Nanobody variants against a putative rhodanese-related sulfurtransferase

An aspartate on a helix is the most distinctive residue of the site examined here, a negative charge about one turn from a phenylalanine. It belongs to the target, a putative rhodanese-related sulfurtransferase from Campylobacterales.

Target sequence: MNKLINLYPNEVEKLIDKNIIMIDVRRESEFYSTGIIKNSIPLTFFDDFGNYDIENWMNEFQKYVKSKDQEFVLICAHANRTRSIGNFLIDQGYTNVSHLYGGIAYWLDEGKETLAYKKS

Starting nanobody (VHH) sequence: AVQLQASGGGFVQPGGSLRLSCAASGFTSDIPYTGWFRQAPGKEREFVSAISLKSGNTYYADSVKGRFTISRDNSKNTVYLQMNSLRAEDTATYYCAAARIWDYDGLGKSYWGQGTQVTVSS

Backbone model:
């Protein structure tokens, strides 16, 4: 039975340089506010009004996660959005879905680094 | 349009049981999540439980695990919340919601039913 996997900040830190796809689903304003984790991919899911476009988000997501068995890590501010999105992906048949426990908030509380966000 | 009808609230003593129902109308075949939030006076709305109608996976807030059970009857387009071992802190208005993706904070766009009152008091 597939379940969303909790990865703690120390565990995610060990993955930064290992070519594991890490997707930050927060809004652009949050990227500027806190920075992003090194090598994470900003891919906003919920806009400021709580709207989402699953089809478009999945099209972009699938450019990075190319098989349902591929390991990837979801990141948000407090792990609530990633719990929602992760469970949705599991229901779609993804078998290796992880997220950052406690989100960026817990990452920063544990003294971990972020990099300044530059819009490309 | 999706419409949700919540029912089954009432008054119960601590330790008692109630079963809430959430009946859906309209075509919801592409709206796979149905679940419950609750809100007590003066408090923020909080997640209680959800079920994926696609996978059958169930989800619970820590405060209700082991006491509440969410289930479905696809023949009636109805989701149930069986609430056992009720406590005073379970007193709240309970809201049924449905969504294409379940937002545990209740801030994402969802379809909402009217609330049903659950009161647990001695």
């Amino acid at each position: 039975m597939n379940k969303l996997i909790n990865l703690y900040p120390n565990e995610v830190e060990k993955l930064i340089d290992k070519n594991i796809i890490m997707i930050d689903v927060r809004r652009e304003s949050e990227f500027y506010s806190t920075g992003i984790i090194k090598n994470s991919i900003p891919l906003t899911f919920f806009d400021d009004f709580g709207n989402y476009d699953i089809e478009n988000w999945m099209n972009e997501f699938q450019k990075y996660v190319k098989s349902k068995d591929q390991e990837f890590v979801l990141i948000c501010a407090h792990a609530n959005r990633t719990r929602s999105i992760g469970n949705f992906l599991i229901d779609q048949g993804y078998t290796n879905v992880s997220h950052l426990y406690g989100g960026i908030a817990y990452w920063l509380d544990e003294g971990k680094e972020t990099l300044a966000y530059k819009k490309s | 349009a999706v419409q949700l009808q919540a029912s089954g609230g009432g008054f119960v003593q601590p330790g008692g049981s109630l079963r809430l129902s959430c009946a859906a109308s309209g075509f919801t075949s592409d709206i796979p999540y149905t679940g419950w939030f609750r809100q007590a006076p003066g408090k923020e709305r909080e997640f209680v439980s959800a079920i994926s109608l696609k996978s059958g996976n169930t989800y619970y807030a820590d405060s209700v695990k082991g006491r509440f059970t969410i289930s479905r009857d696809n023949s009636k387009n109805t989701v149930y919340l069986q609430m056992n071992s009720l406590r005073a802190e379970d007193t709240a208005t309970y809201y049924c919601a449905a969504a294409r993706i379940w937002d545990y904070d209740g801030l994402g766009k969802s379809y909402w039913g009217q609330g049903t009152q659950v009161t647990v008091s001695s």

All structures and binding outcomes are computational estimates, and none has been measured. Numbering is sequential along each chain and follows no antibody scheme. Substitutions lie in the binder's recognition loops, CDR1 to CDR3, and each variant is made from and compared with the incumbent, the best design so far.

The first variant, Y33->Q + R100->N + I101->V, alters CDR1 and CDR3. The starting design has no reliable placement on the target, so the old residues have no assignable contacts. The result is a predicted loss in binding relative to the incumbent. Placement remains uncertain, and contacts cannot explain the loss.

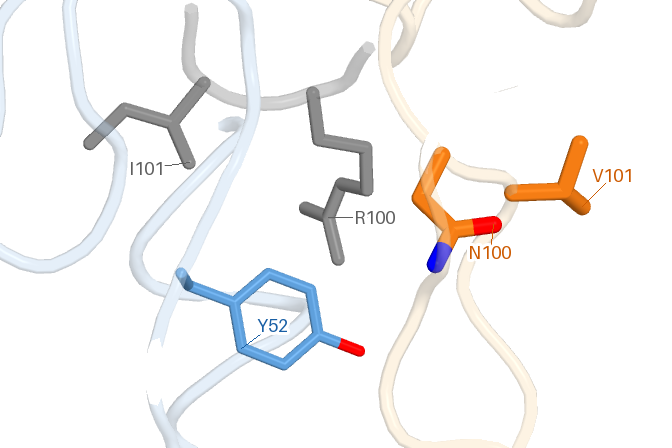
Binder I101->V + R100->N is shown with target Y52, the old binder overlaid on the new pose, with old side chains gray, new ones orange and target residues blue. Only one of the repeated predictions is pictured each time, with dashes for its possible hydrogen bonds; only those that persist from model to model count as bonds in the text.

T28->I + R100->H + Y104->L changes the same loops, again at residues without known partners. It yields a looser predicted binder. No dependable pose emerges, and the effects of the substitutions cannot be separated.

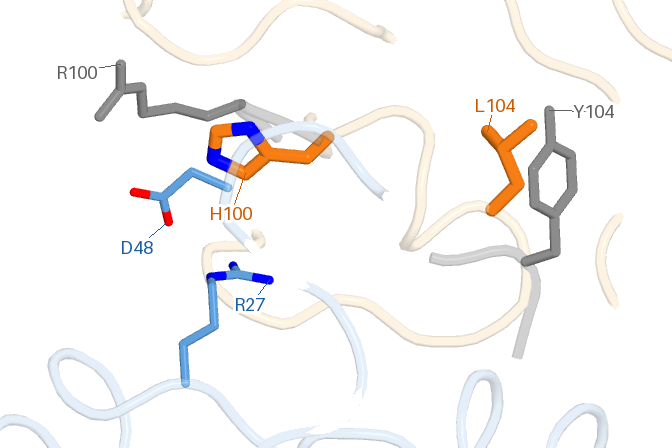
Binder Y104->L + R100->H is shown with target R27 and D48, the old binder overlaid on the new pose.

Y33->P + Y59->S + G108->A changes one residue in each loop, none with established contacts. The model estimates diminished binding. This complex is also uncertain and offers no structural explanation.

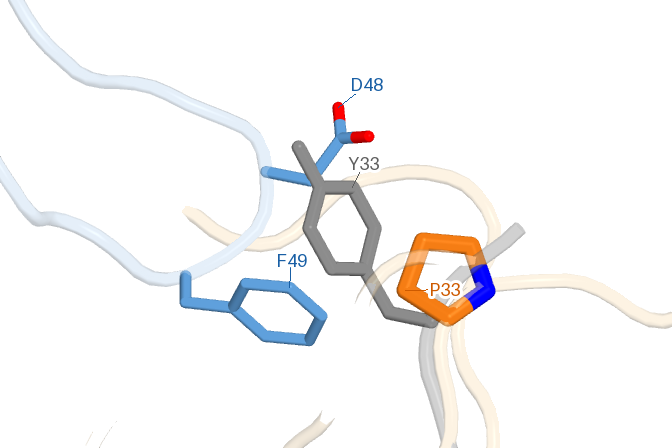
Binder Y33->P is shown with target D48 and F49, the old binder overlaid on the new pose.

I101->V alone shortens a CDR3 side chain whose partners are still undefined. Predicted binding falls relative to the incumbent, which remains the starting design. Losing a carbon may cost hydrophobic contact, although there is no trustworthy pose to confirm this.

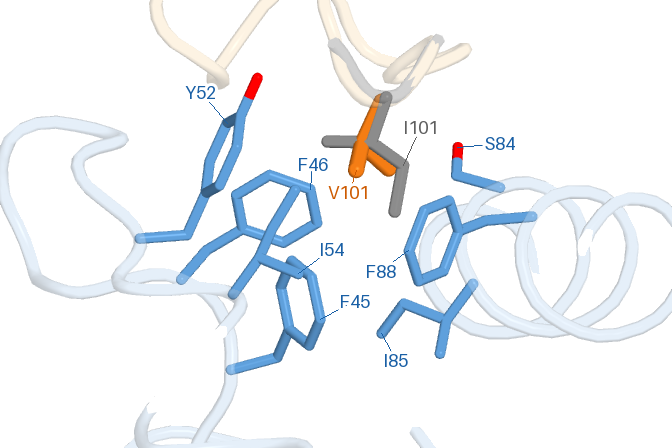
Binder I101->V is shown with target F45, F46, Y52, I54, S84, I85 and F88.

G108->A alone adds a methyl group to a CDR3 glycine with no assigned contacts. It yields a tighter predicted binder and becomes the incumbent. The complex is now well defined, with binder A108 resting against target F46 and Y52. The methyl probably supplies nonpolar surface for these aromatic loop residues, and alanine may also restrain a backbone that glycine leaves flexible.

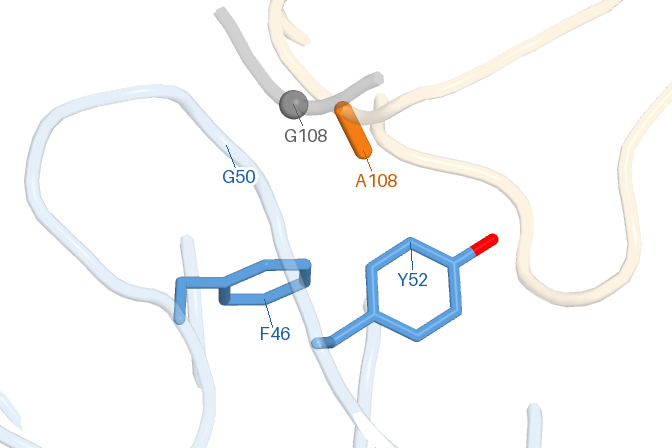
Binder G108->A is shown with target F46, G50 and Y52.

R100->P replaces a CDR3 arginine that lies against target I54 and forms a salt bridge with target E55. The model estimates greatly diminished binding, and the binder loses its defined placement. Proline removes the long side chain and constrains the backbone, either of which could disturb the loop.

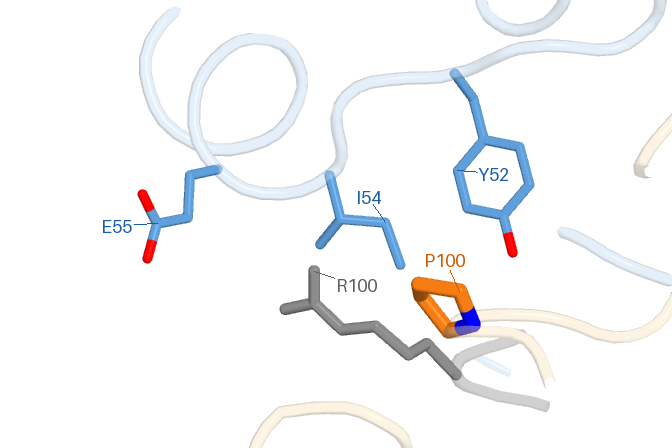
Binder R100->P is shown with target Y52, I54 and E55.

I101->F enlarges the CDR3 isoleucine that sits in a mostly hydrophobic pocket formed by target F45, F46, Y52, I54, S84, I85 and F88. The result is a large predicted loss, with no reliable pose. Phenylalanine is also hydrophobic, so the likely problem is fit: a broad, rigid ring may not enter a space that suits a compact, branched chain.

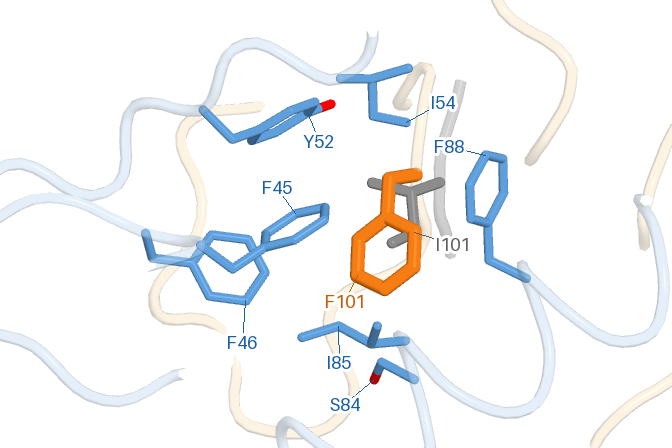
Binder I101->F is shown with target F45, F46, Y52, I54, S84, I85 and F88.

T58->E + I101->W + Y104->D changes the pocket residue together with binder T58 in CDR2, which has no persistent target contact, and binder Y104 in CDR3. That tyrosine lies along target R83 and S84 and hydrogen-bonds to target N87, with a backbone hydrogen bond to target S84. The combination yields a far looser predicted binder that cannot be placed with confidence. Tryptophan may overfill the pocket, and aspartate lacks the tyrosine's surface, but neither effect is isolated.

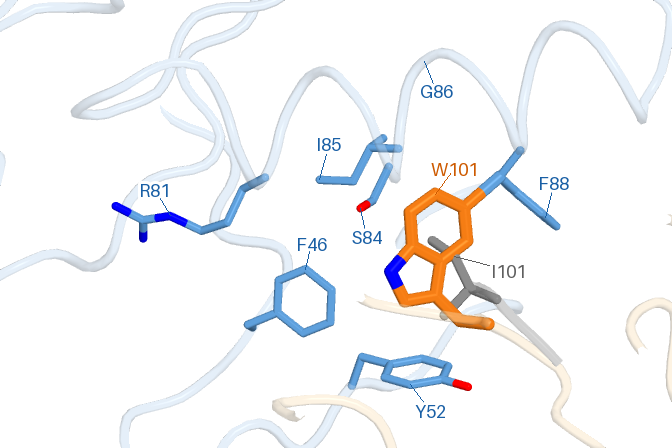
Binder I101->W is shown with target F46, Y52, R81, S84, I85, G86 and F88.

S52->A + I101->L + Y104->P alters the same CDR3 positions and a CDR2 serine that grazes target D91. The model estimates sharply diminished binding and finds no dependable pose. Leucine branches differently from isoleucine and may fit the pocket poorly, while proline removes the aromatic ring and may distort the loop beside the target helix.

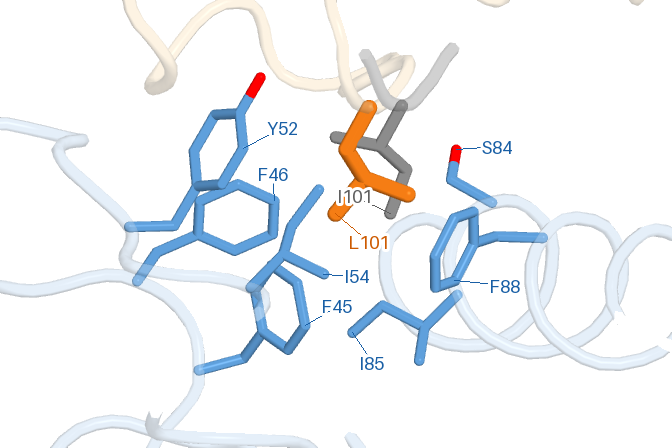
Binder I101->L is shown with target F45, F46, Y52, I54, S84, I85 and F88.

S55->R + Y59->R + L107->I replaces CDR2 residues that hydrogen-bond to target D91, the tyrosine also resting on target N87, and a CDR3 leucine that brushes target F49 and G50. Predicted binding falls far below that of the incumbent, and placement becomes uncertain. Although arginine complements aspartate in charge, it may be too long to reproduce the geometry of these hydroxyl groups. The individual contributions are unresolved.

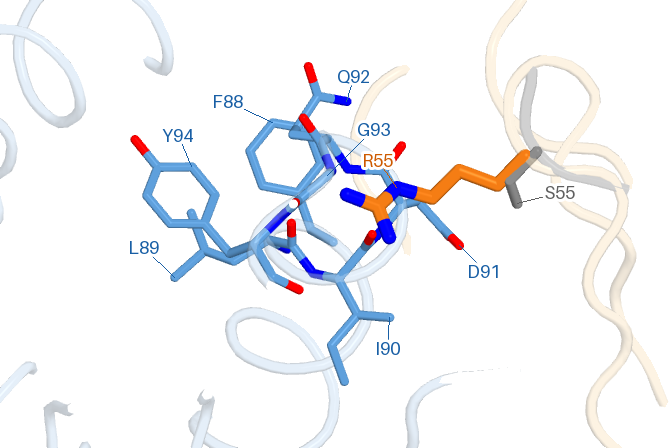
Binder S55->R is shown with target F88 through Y94, including D91, the variant overlaid on the earlier pose.

Y104->L alone replaces the tyrosine that meets target R83, S84 and N87. It yields a much looser predicted binder without a settled pose. Leucine has neither a flat ring nor a hydroxyl, which suggests that hydrophobic bulk is insufficient on this polar stretch of helix.

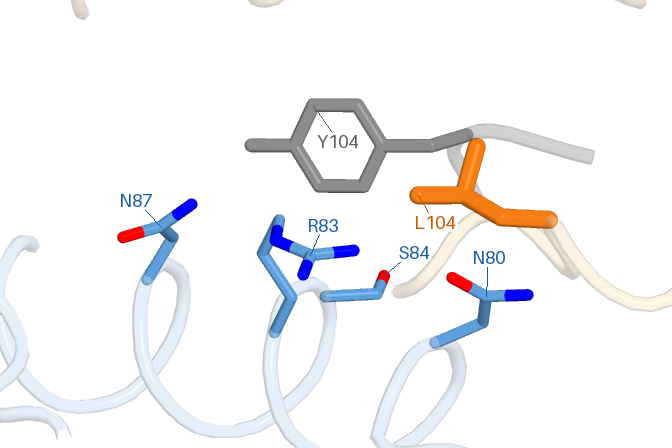
Binder Y104->L is shown with target N80, R83, S84 and N87.

W102->N + D103->Y + D105->N changes the middle of CDR3. Binder W102 makes a backbone hydrogen bond to target S84, while binder D103 and D105 lightly contact target S84 and N80, respectively. The model estimates greatly diminished binding, and the complex is poorly defined. These modest side-chain contacts do not explain the loss, though the old residues may help maintain the loop's shape.

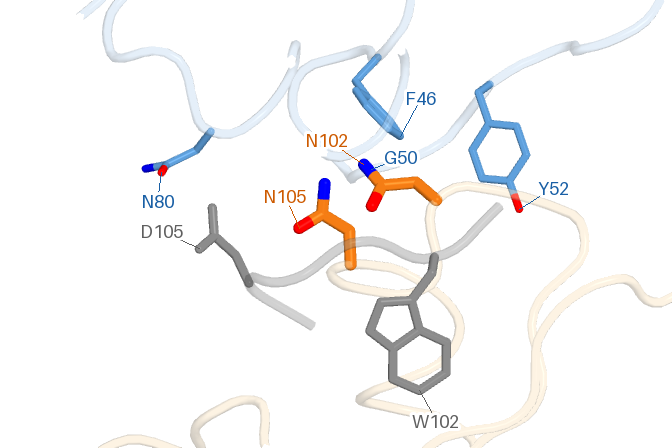
Binder W102->N + D105->N is shown with target F46, G50, Y52 and N80, the variant overlaid on the earlier pose.

S52->A alone removes the hydroxyl from the CDR2 serine at the edge of target D91. The predicted result is approximate parity with the incumbent, and the substitution is not carried forward. Binder A52 sits against target D91, so the hydroxyl appears dispensable. The earlier loss with S52->A + I101->L + Y104->P therefore probably arises in CDR3.

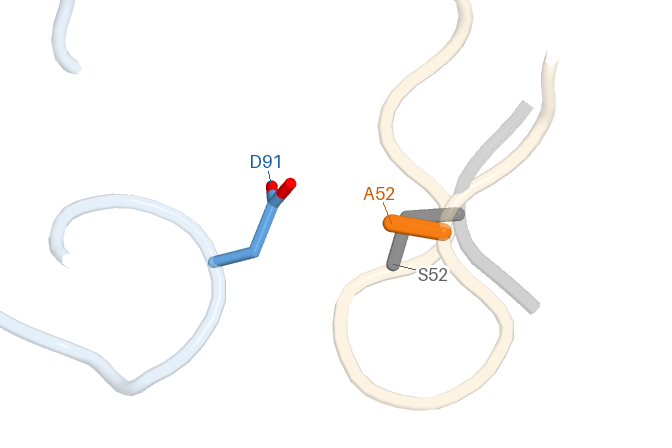
Binder S52->A is shown with target D91.

D105->E lengthens the CDR3 aspartate that only just reaches target N80. It yields a far tighter predicted binder and joins G108->A in the incumbent. Binder E105 now lies against target N80 and hydrogen-bonds to it. In CDR2, binder S52 settles against target D91 and binder K54 against target Q92. Because the charge is unchanged, the likely cause is reach: an extra methylene lets the carboxylate meet the asparagine, perhaps also adjusting how the whole binder sits.

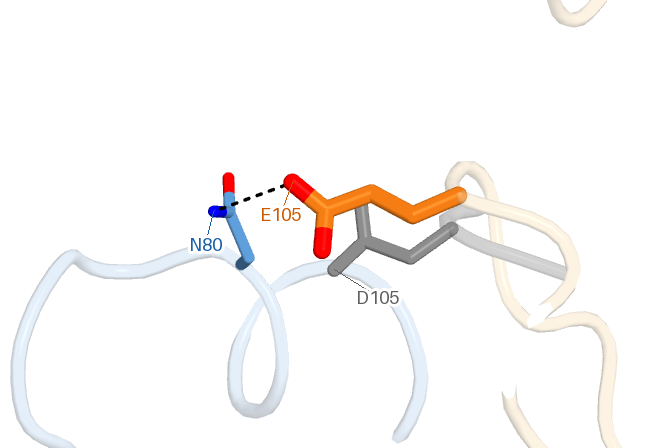
Binder D105->E is shown with target N80.

Y33->M + N57->H + E105->L alters every loop. Binder Y33 rests on target F88 and D91, binder Y33 and N57 hydrogen-bond to target D91, and binder E105 bonds to target N80. The model estimates strongly diminished binding, with no reliable placement. Methionine and leucine cannot replace the old side-chain hydrogen bonds, so polar contacts may fail at both ends of the helix, although no single substitution can be blamed.

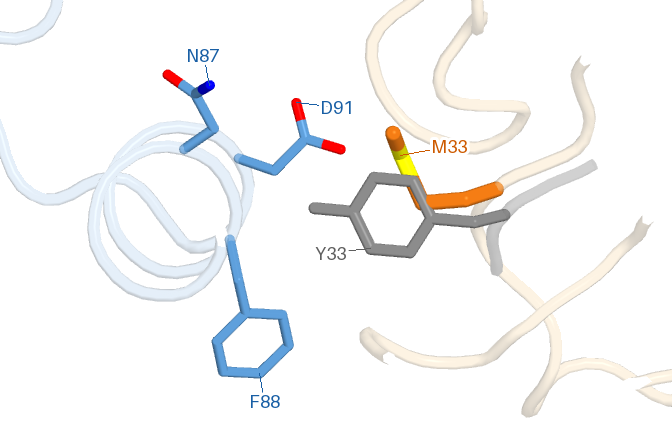
Binder Y33->M is shown with target N87, F88 and D91.

R100->E reverses the charge of the arginine that, in this incumbent, contacts target Y52 and I54 and pairs with target E55. The result is a large predicted loss, and the pose becomes uncertain. In this sequence background, exchanging a salt bridge for neighboring negative charges may unsettle CDR3.

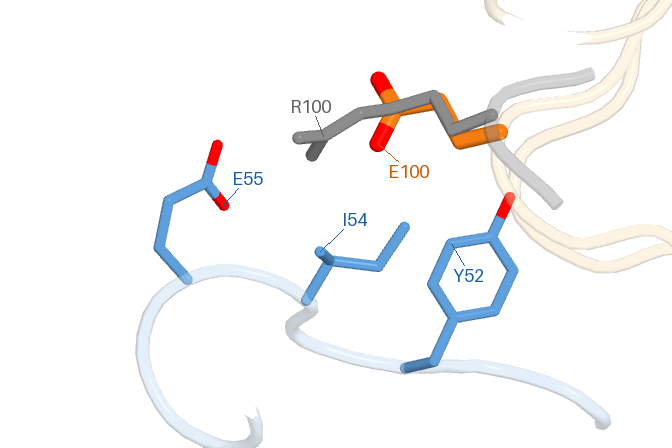
Binder R100->E is shown with target Y52, I54 and E55, the variant overlaid on the earlier pose.

P32->T + T34->M + R100->E combines that charge reversal with substitutions at CDR1 residues that lack persistent target contacts. It yields a tighter predicted binder and becomes the incumbent. Binder E100 keeps contact with target Y52 and I54 without the salt bridge, and binder I101 renews its contact with target I54. Binder T32 grazes target F88, while binder M34 has no steady partner on the target. These contacts do not fully explain the contrast with R100->E alone. One or both CDR1 substitutions may reshape the loops so that glutamate is accommodated.

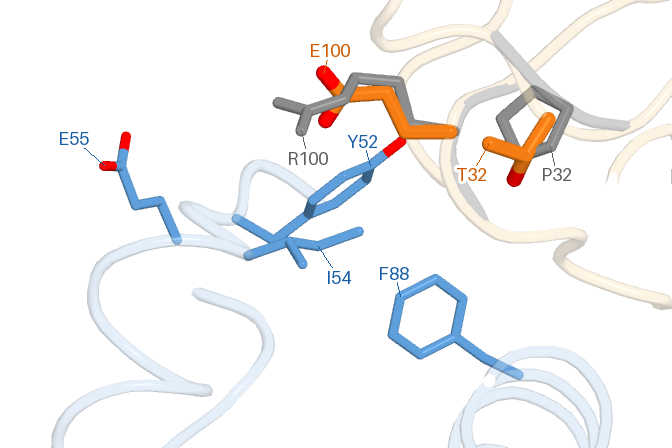
Binder R100->E + P32->T is shown with target Y52, I54, E55 and F88.

The best design overall carries P32->T + T34->M + R100->E + D105->E + G108->A. It has a confidently modelled interface and is predicted to bind far better than the starting design.

Final sequence: AVQLQASGGGFVQPGGSLRLSCAASGFTSDITYMGWFRQAPGKEREFVSAISLKSGNTYYADSVKGRFTISRDNSKNTVYLQMNSLRAEDTATYYCAAAEIWDYEGLAKSYWGQGTQVTVSS

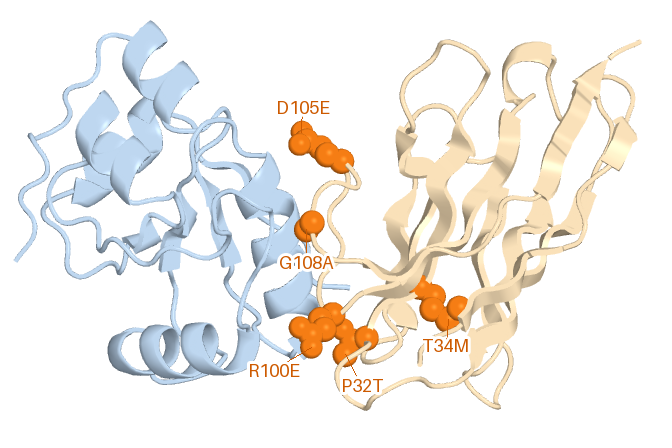
The whole final complex is shown with the target pale blue, the binder pale orange and side chains that differ from the start as orange spheres.

The predictions favor a binder that fills this target's hydrophobic pocket and matches the polar groups along the adjoining helix. In CDR3, that means isoleucine at 101 in the pocket, alanine at 108 against target F46, tyrosine at 104 across target R83, S84 and N87, and glutamate at 105 to reach target N80. Backbone hydrogen bonds link binder W102 to target S84 and binder K109 to target G50 and Y52. Around target D91, the favored arrangement uses neutral hydrogen-bond donors, binder Y33, S55, N57 and Y59, with a small serine or alanine at binder position 52.

The predictions disfavor valine or phenylalanine at binder position 101, leucine at 104, proline at 100, and combinations that replace the donors around target D91. Charge at binder position 100 depends on context, and glutamate is favored there only when accompanied by the CDR1 substitutions P32->T + T34->M.